# Shaping an antibody against ribosomal protein uL29

The target is uL29, a small protein of the large subunit of the bacterial ribosome. The site is mostly helical, joining a stretch near the start of the chain with another near its end.

Target sequence: MEFKELSKKSAADLNTHLLDLRKEQFNLRMQRGAGQQTQTHQFKRVRREIAQIKTLLVSATAVDKK

The binder is an antibody Fv, with residues numbered sequentially along each of its heavy and light chains.

Starting design: VH: QVQLVQSGAEVKKPGSSVKVSCKASGGSIKNLSISWVRQAPGQGLEWMGWIIARTGVINYAQKFQGRVIITADESSNTAYMELNSLKSEDTAVYYCAKTYFKFDEELLTLWEGRLSIWGQGTMVTVSS VL: DIVLTQTPLSLPVSLGDQASISCRSSQSVVGGNGISVVHWYLQKPGQSPKLLIYKVSNRFSGVPDRFSGSGSGTDFTLKISRVEAEDLGVYFCSQLSPNYSITFGAGTKLELK

Predicted starting complex, target first:
């Protein structure tokens, strides 16, 4: 899923997608640990999308808090 | 400190729309998350939604989904709330408020959600 | 949705009394980080609400130390050790739900007997 599509989601939907991505990441890691072949591009995609969602949500924190 | 100043009172007919403004001063709107909260006469507070001004990411209350549009404009340093298809039960004071979040790096989630600074409120009266 | 139930809805007091206001949530408001996230606001007559207590027990800037908050899980309390005239008004609790919606209690009106 591209960043442009992610940025159009509500905050609630971003949180749901993030939970799904974390589950996918866990499953990919388990496949690798069991000696199963894993797709390197899926690891990269999942990591990238998690980082993109984090960027969108972290922007909610005020940078000029006093 | 950031201050929030809202547009003046409005009288509207049923079926019309209202757009309330919330101008930030003492800081850039792009550094804020803004909630809209309303209060019908003699009633409690009802959250309508919030926006992360920097990214445009929004969260609407389910009750208002499809009727409310929340935006933020950096050039005017102003957030807006537009409520469509007005009914008499939409008569209320509408507040904007700076919403403070923290981000939990371990859980990758927002938390807190306190409304630390409030605008003065905008009375919207819907009558025929 | 998480419902916040405040009791009492009206609290008549004399100046100098101790006052106690309850906020009970329909589900735990403890996040995955173990922190309860309940906030308290005071709305004086004719004014906007103002933040009073955040994260259960932290007083916001300028709030007198006669105000204190406590609680965990689903039960939260705001206490005023000695009520002053400036404390009269409506008190609301709030929380941030897991879906990032915000809900308020119905309010408790602190008023003179």

All structures and effects on binding here are computed, not measured, and reflect how a structure prediction model judges the interface. Each mutant is built from the best design so far, called the reference, and compared with it.

## 1. What does light Y100I do?

Prediction: The mutant ranks worse. The CDR-L3 tyrosine lies against target A11 and N15 and hydrogen-bonds to N15. With isoleucine, the model cannot place the antibody reliably, perhaps because the shorter side chain has neither the ring's broad face nor its hydroxyl.

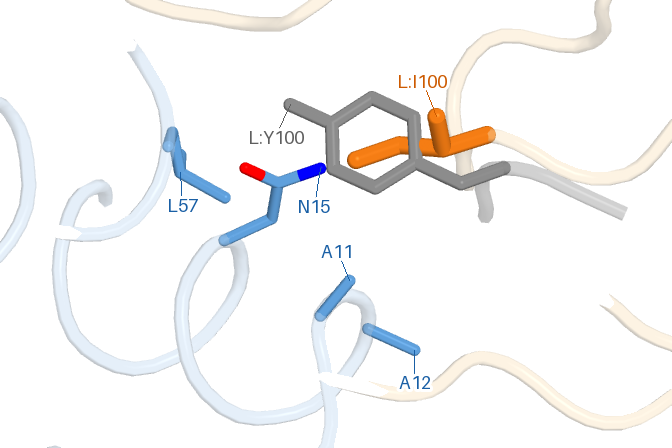
Light Y100I near target A11, A12, N15 and L57, with the old side chain in gray, the new one in orange and target residues in blue. These views use one predicted model apiece and draw its polar contacts as dashes; the text goes by what most predictions agree on, which may be fewer bonds.

## 2. How does heavy L110N fare?

Prediction: The calculation disfavors it. This CDR-H3 leucine rests on target L57 and A60, and asparagine leaves the binding arrangement uncertain. A polar amide is probably a poor partner for those nonpolar side chains.

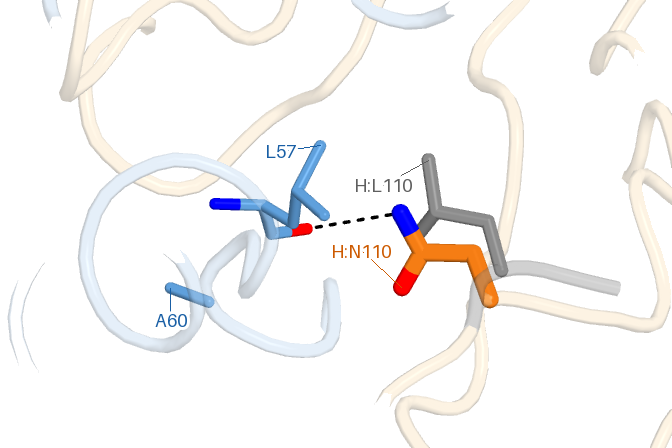
Heavy L110N beside target L57 and A60.

## 3. What happens with heavy F103D?

Prediction: It underperforms badly in silico. The CDR-H3 phenylalanine covers target K54, L57 and V58, while the mutant has no dependable placement. Aspartate might pair with a lysine, but it likely cannot replace a large ring on a mostly hydrophobic patch, where burying charge is costly.

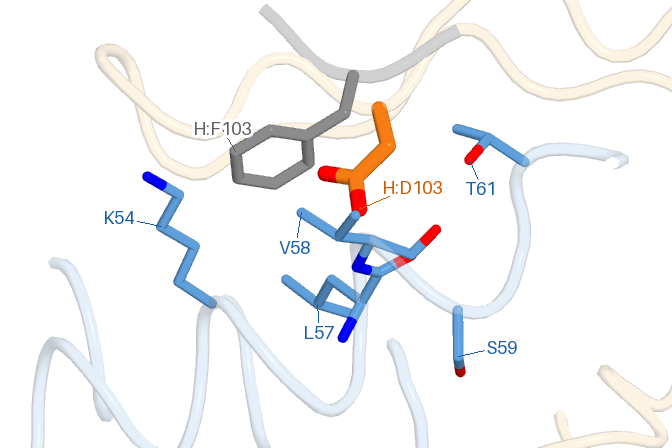
Heavy F103D, laid onto the earlier design's pose, with target K54, L57 and V58.

## 4. What is the effect of heavy I58V?

Prediction: The mutation is predicted to be helpful, and the mutant becomes the reference. Either residue at this CDR-H2 position makes a backbone-to-backbone hydrogen bond with target A11. What changes is next door, where heavy N59 gains a hydrogen bond to the backbone of target A12. The smaller side chain may let this stretch settle closer.

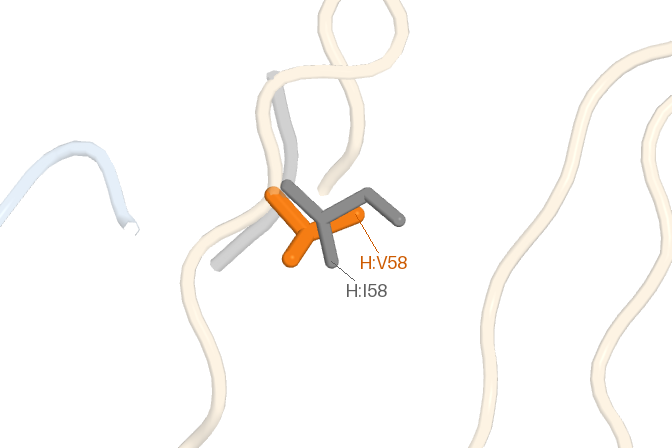
Heavy I58V, with no target residue close enough to be drawn.

## 5. How does heavy S33G compare?

Prediction: This mutant ranks worse. The CDR-H1 serine hydrogen-bonds to the backbone of target A60, whereas glycine keeps no stable contact and the antibody shifts. Heavy I52 and F101 lose target A60, and heavy N59 loses its bond to target A12.

New contacts form, from heavy I52 to target L57, heavy T55 to target L56 and heavy F103 to target L18, but apparently do not compensate. The hydroxyl may hold the surrounding loops in register.

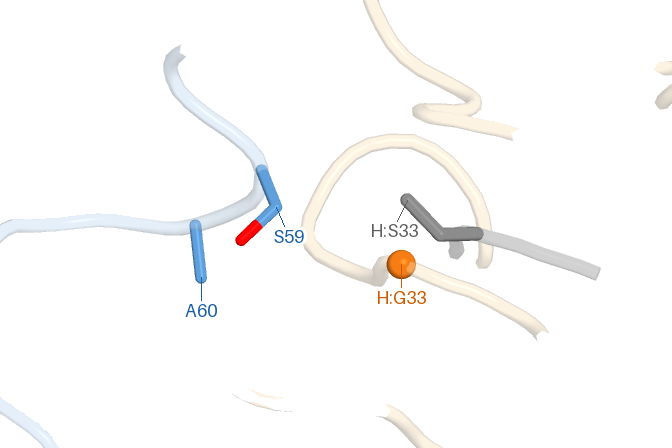
Heavy S33G next to target S59 and A60.

## 6. What comes of heavy F101L?

Prediction: It is disfavored by the calculation. Leucine at this CDR-H3 position still touches target A60, as phenylalanine does, but heavy L110 loses its contact with that alanine. The ring may help organize neighboring side chains around it.

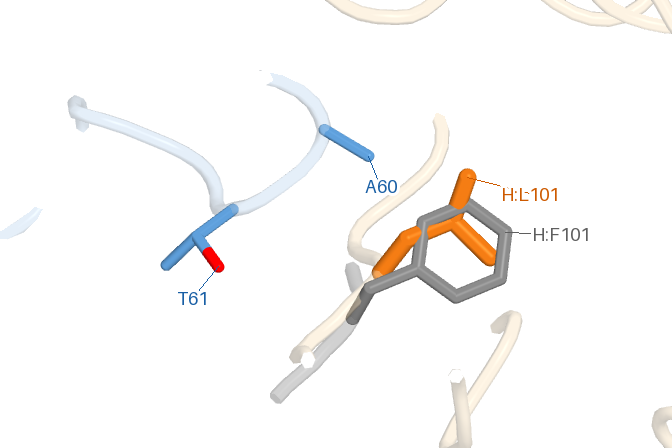
Heavy F101L beside target A60 and T61.

## 7. What does light R59N change?

Prediction: The mutation is predicted to be harmless, with no gain, so the reference stays. Neither residue at this CDR-L2 position has a lasting target contact, which probably explains why the lost charge matters little.

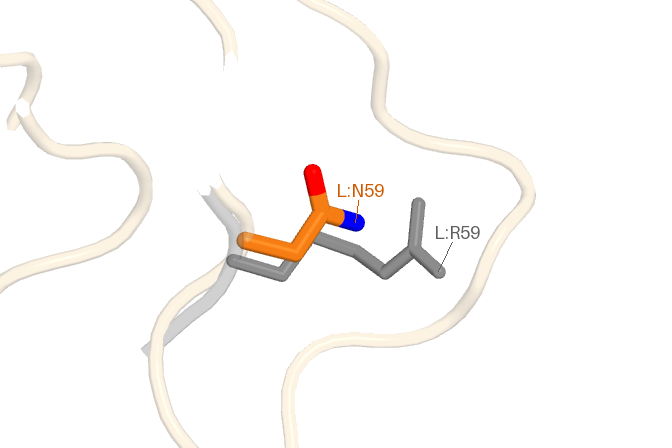
Light R59N, with no target residue near enough to show.

## 8. Where does heavy W50V rank?

Prediction: Far worse than the reference. The CDR-H2 tryptophan presses against target A11, and with valine the model finds no convincing docking. Alanine offers only a methyl group, so the antibody likely has to supply the bulk that fills this space.

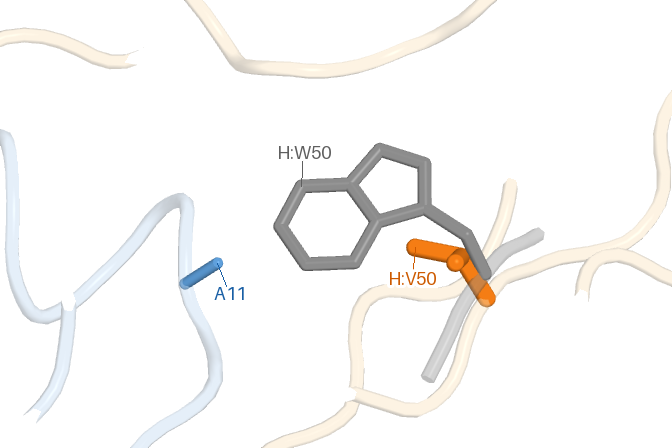
Heavy W50V with target A11.

## 9. How does heavy V57F perform?

Prediction: It is predicted to be very harmful. This CDR-H2 valine nestles against target A11 and L14, and phenylalanine leaves the complex poorly defined. Both are hydrophobic, so size and shape are the likely problem: the ring may crowd a close fit.

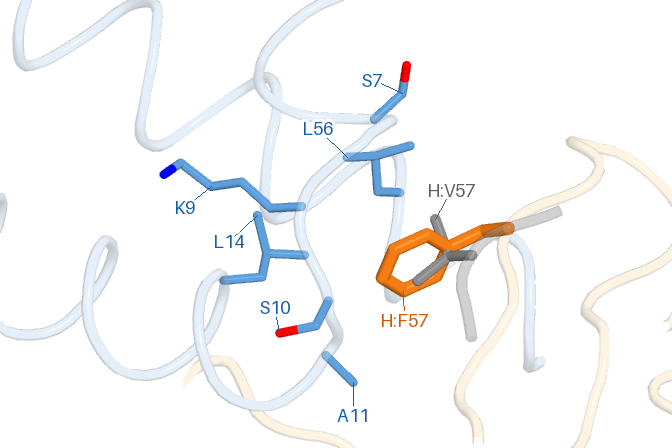
Heavy V57F among target S7, A11, L14 and L56.

## 10. What follows from light S61H?

Prediction: The ranking is essentially unchanged, and the reference stays. Neither serine nor histidine engages the target steadily from this CDR-L2 position, so the added ring seems to have nothing to gain or disturb.

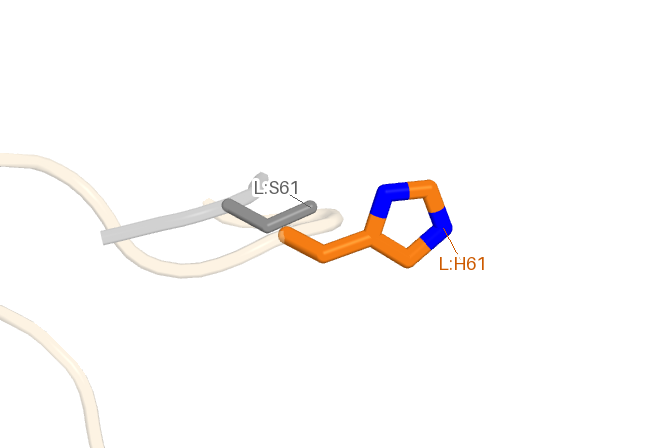
Light S61H, with no target residue within drawing range.

## 11. What do heavy E106I and S116H do together?

Prediction: The pair outperforms the reference in silico and replaces it. Both lie in CDR-H3. Position 106 only grazes target R22 before and after, and position 116 has no stable target contact either way. These contacts do not explain the gain, and neither mutation can be credited alone.

Light Y100 also loses its hydrogen bond to target N15, suggesting that its ring matters more than that bond.

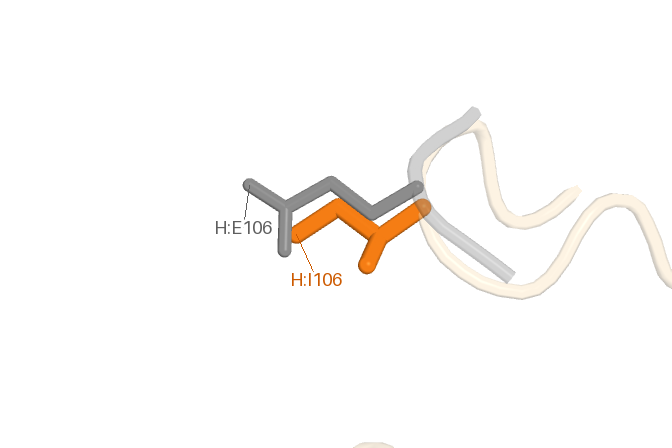
Heavy E106I, with no target residue close enough to appear.

## 12. How does heavy S33T fare?

Prediction: It ranks about level and is not carried forward. Threonine keeps the hydrogen bond to the backbone of target A60. Taken with the glycine mutant, this suggests that the hydroxyl is what counts and that an extra methyl fits.

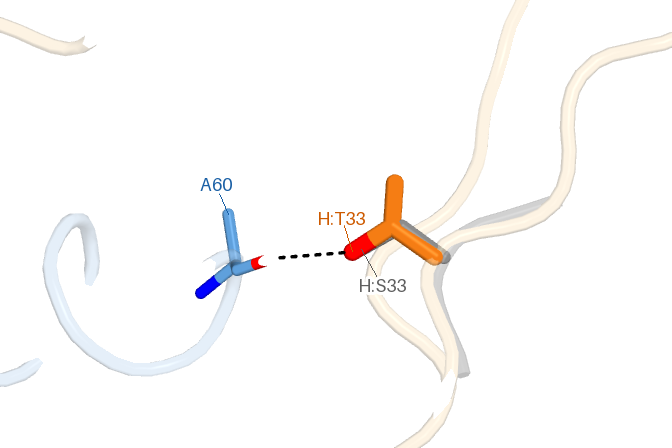
Heavy S33T beside target A60.

## 13. What is the effect of heavy L107F?

Prediction: The calculation is indifferent, so leucine stays. This CDR-H3 residue hydrogen-bonds to target R22 through its backbone, while phenylalanine merely brushes the arginine. That bond appears dispensable, at least with this replacement.

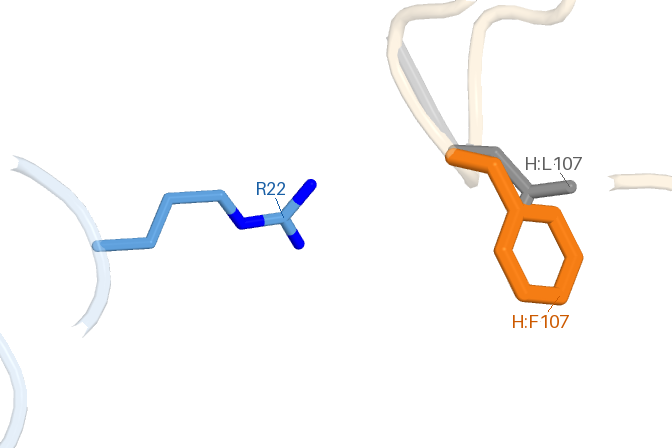
Heavy L107F near target R22.

## 14. What happens with heavy T55N?

Prediction: The mutant is favored by the calculation and becomes the reference. In CDR-H2, threonine lies against target L56. Asparagine keeps that contact and adds a hydrogen bond to the backbone of L56, plausibly because its amide reaches farther than the hydroxyl. Elsewhere, heavy Y100 comes to rest against target D64.

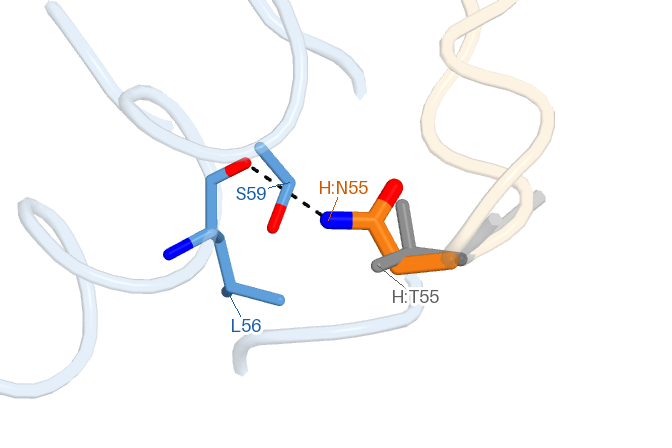
Heavy T55N next to target L56 and S59.

## 15. How do heavy N55T and V58I compare as a pair?

Prediction: Restoring these two starting residues ranks far worse. Threonine still touches target L56 but loses the hydrogen bond to its backbone, while isoleucine keeps the backbone bond with target A11. Heavy R54 also parts from target S59, and heavy Y100 from target D64. The drop agrees with the earlier gains at both positions, though it cannot be divided between them.

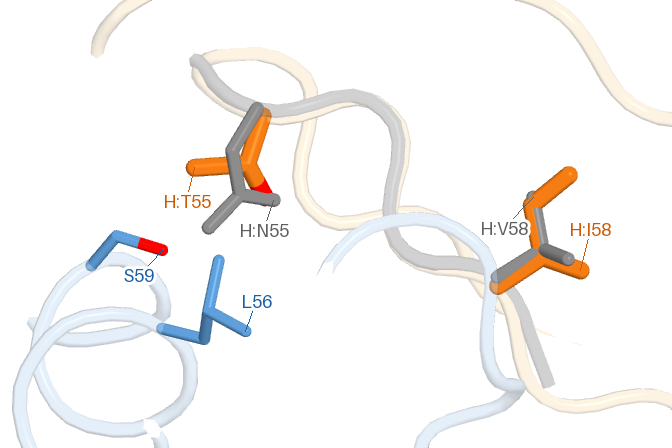
Heavy N55T and V58I, with target L56 and S59.

## 16. What does heavy N31I change?

Prediction: It is neutral in silico and is not kept. The CDR-H1 asparagine shares a backbone-to-backbone hydrogen bond with target V63, whereas isoleucine only skims target A62 and V63. This bond near the target's tail seems to contribute little.

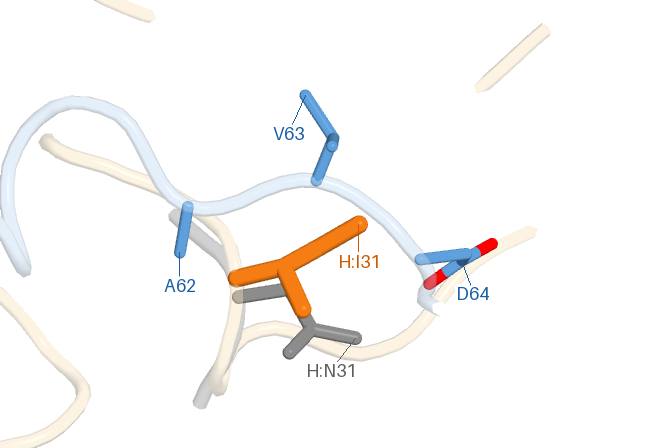
Heavy N31I near target A62, V63 and D64.

## 17. What comes of heavy N55D with N59G?

Prediction: Together they are strongly disfavored. Aspartate stays against target L56 but hydrogen-bonds to target S59 instead of the L56 backbone; unlike asparagine, it has no side-chain NH to offer a carbonyl. Glycine gives up both the contact with target A11 and the bond to the backbone of target A12. Either CDR-H2 change, or both, could account for the drop.

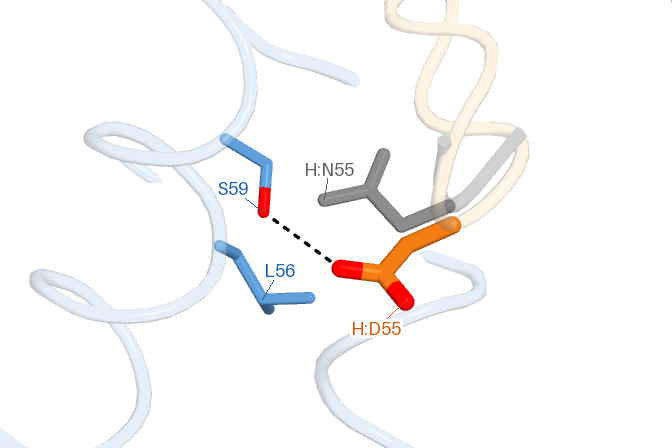
Heavy N55D beside target L56 and S59.

## What does this target want from a binder?

The best design is mutant 14, carrying heavy T55N, I58V, E106I and S116H. It ranks far better than the start, and its interface is modelled with confidence.

Final design: VH: QVQLVQSGAEVKKPGSSVKVSCKASGGSIKNLSISWVRQAPGQGLEWMGWIIARNGVVNYAQKFQGRVIITADESSNTAYMELNSLKSEDTAVYYCAKTYFKFDEILLTLWEGRLHIWGQGTMVTVSS VL: DIVLTQTPLSLPVSLGDQASISCRSSQSVVGGNGISVVHWYLQKPGQSPKLLIYKVSNRFSGVPDRFSGSGSGTDFTLKISRVEAEDLGVYFCSQLSPNYSITFGAGTKLELK

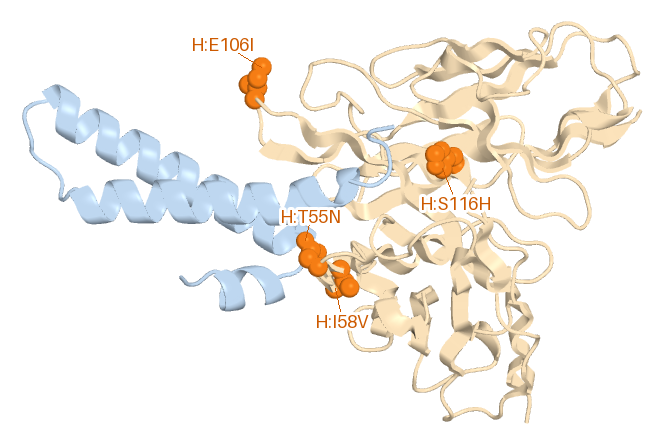
The whole final complex, with the target in pale blue, the binder in pale orange and side chains that differ from the start as orange spheres.

The predictions favor close hydrophobic cover of two patches. Around target A11, that means large aromatic rings at heavy W50 and light Y100, with a compact side chain at heavy V57. Across target K54, L57, V58 and A60, it means the rings of heavy F101 and F103 and the nonpolar heavy L110. Heavy E105 forms a salt bridge with target K54, though its worth is untested.

They also favor hydrogen bonds to the target's backbone: from serine or threonine at heavy 33 to A60, from heavy N55 to L56 and, less certainly, from heavy N59 to A12. Valine is preferred to isoleucine at heavy 58, and heavy I106 and H116 are supported only as a pair.

Heavy 31 and 107 and light 59 and 61 tolerate the replacements tried. The changes to avoid, by these predictions, are shrinking the contacting rings, putting polar or charged groups on the hydrophobic patches, placing a bulky ring at heavy 57 and removing the side chains that bond to the target's backbone.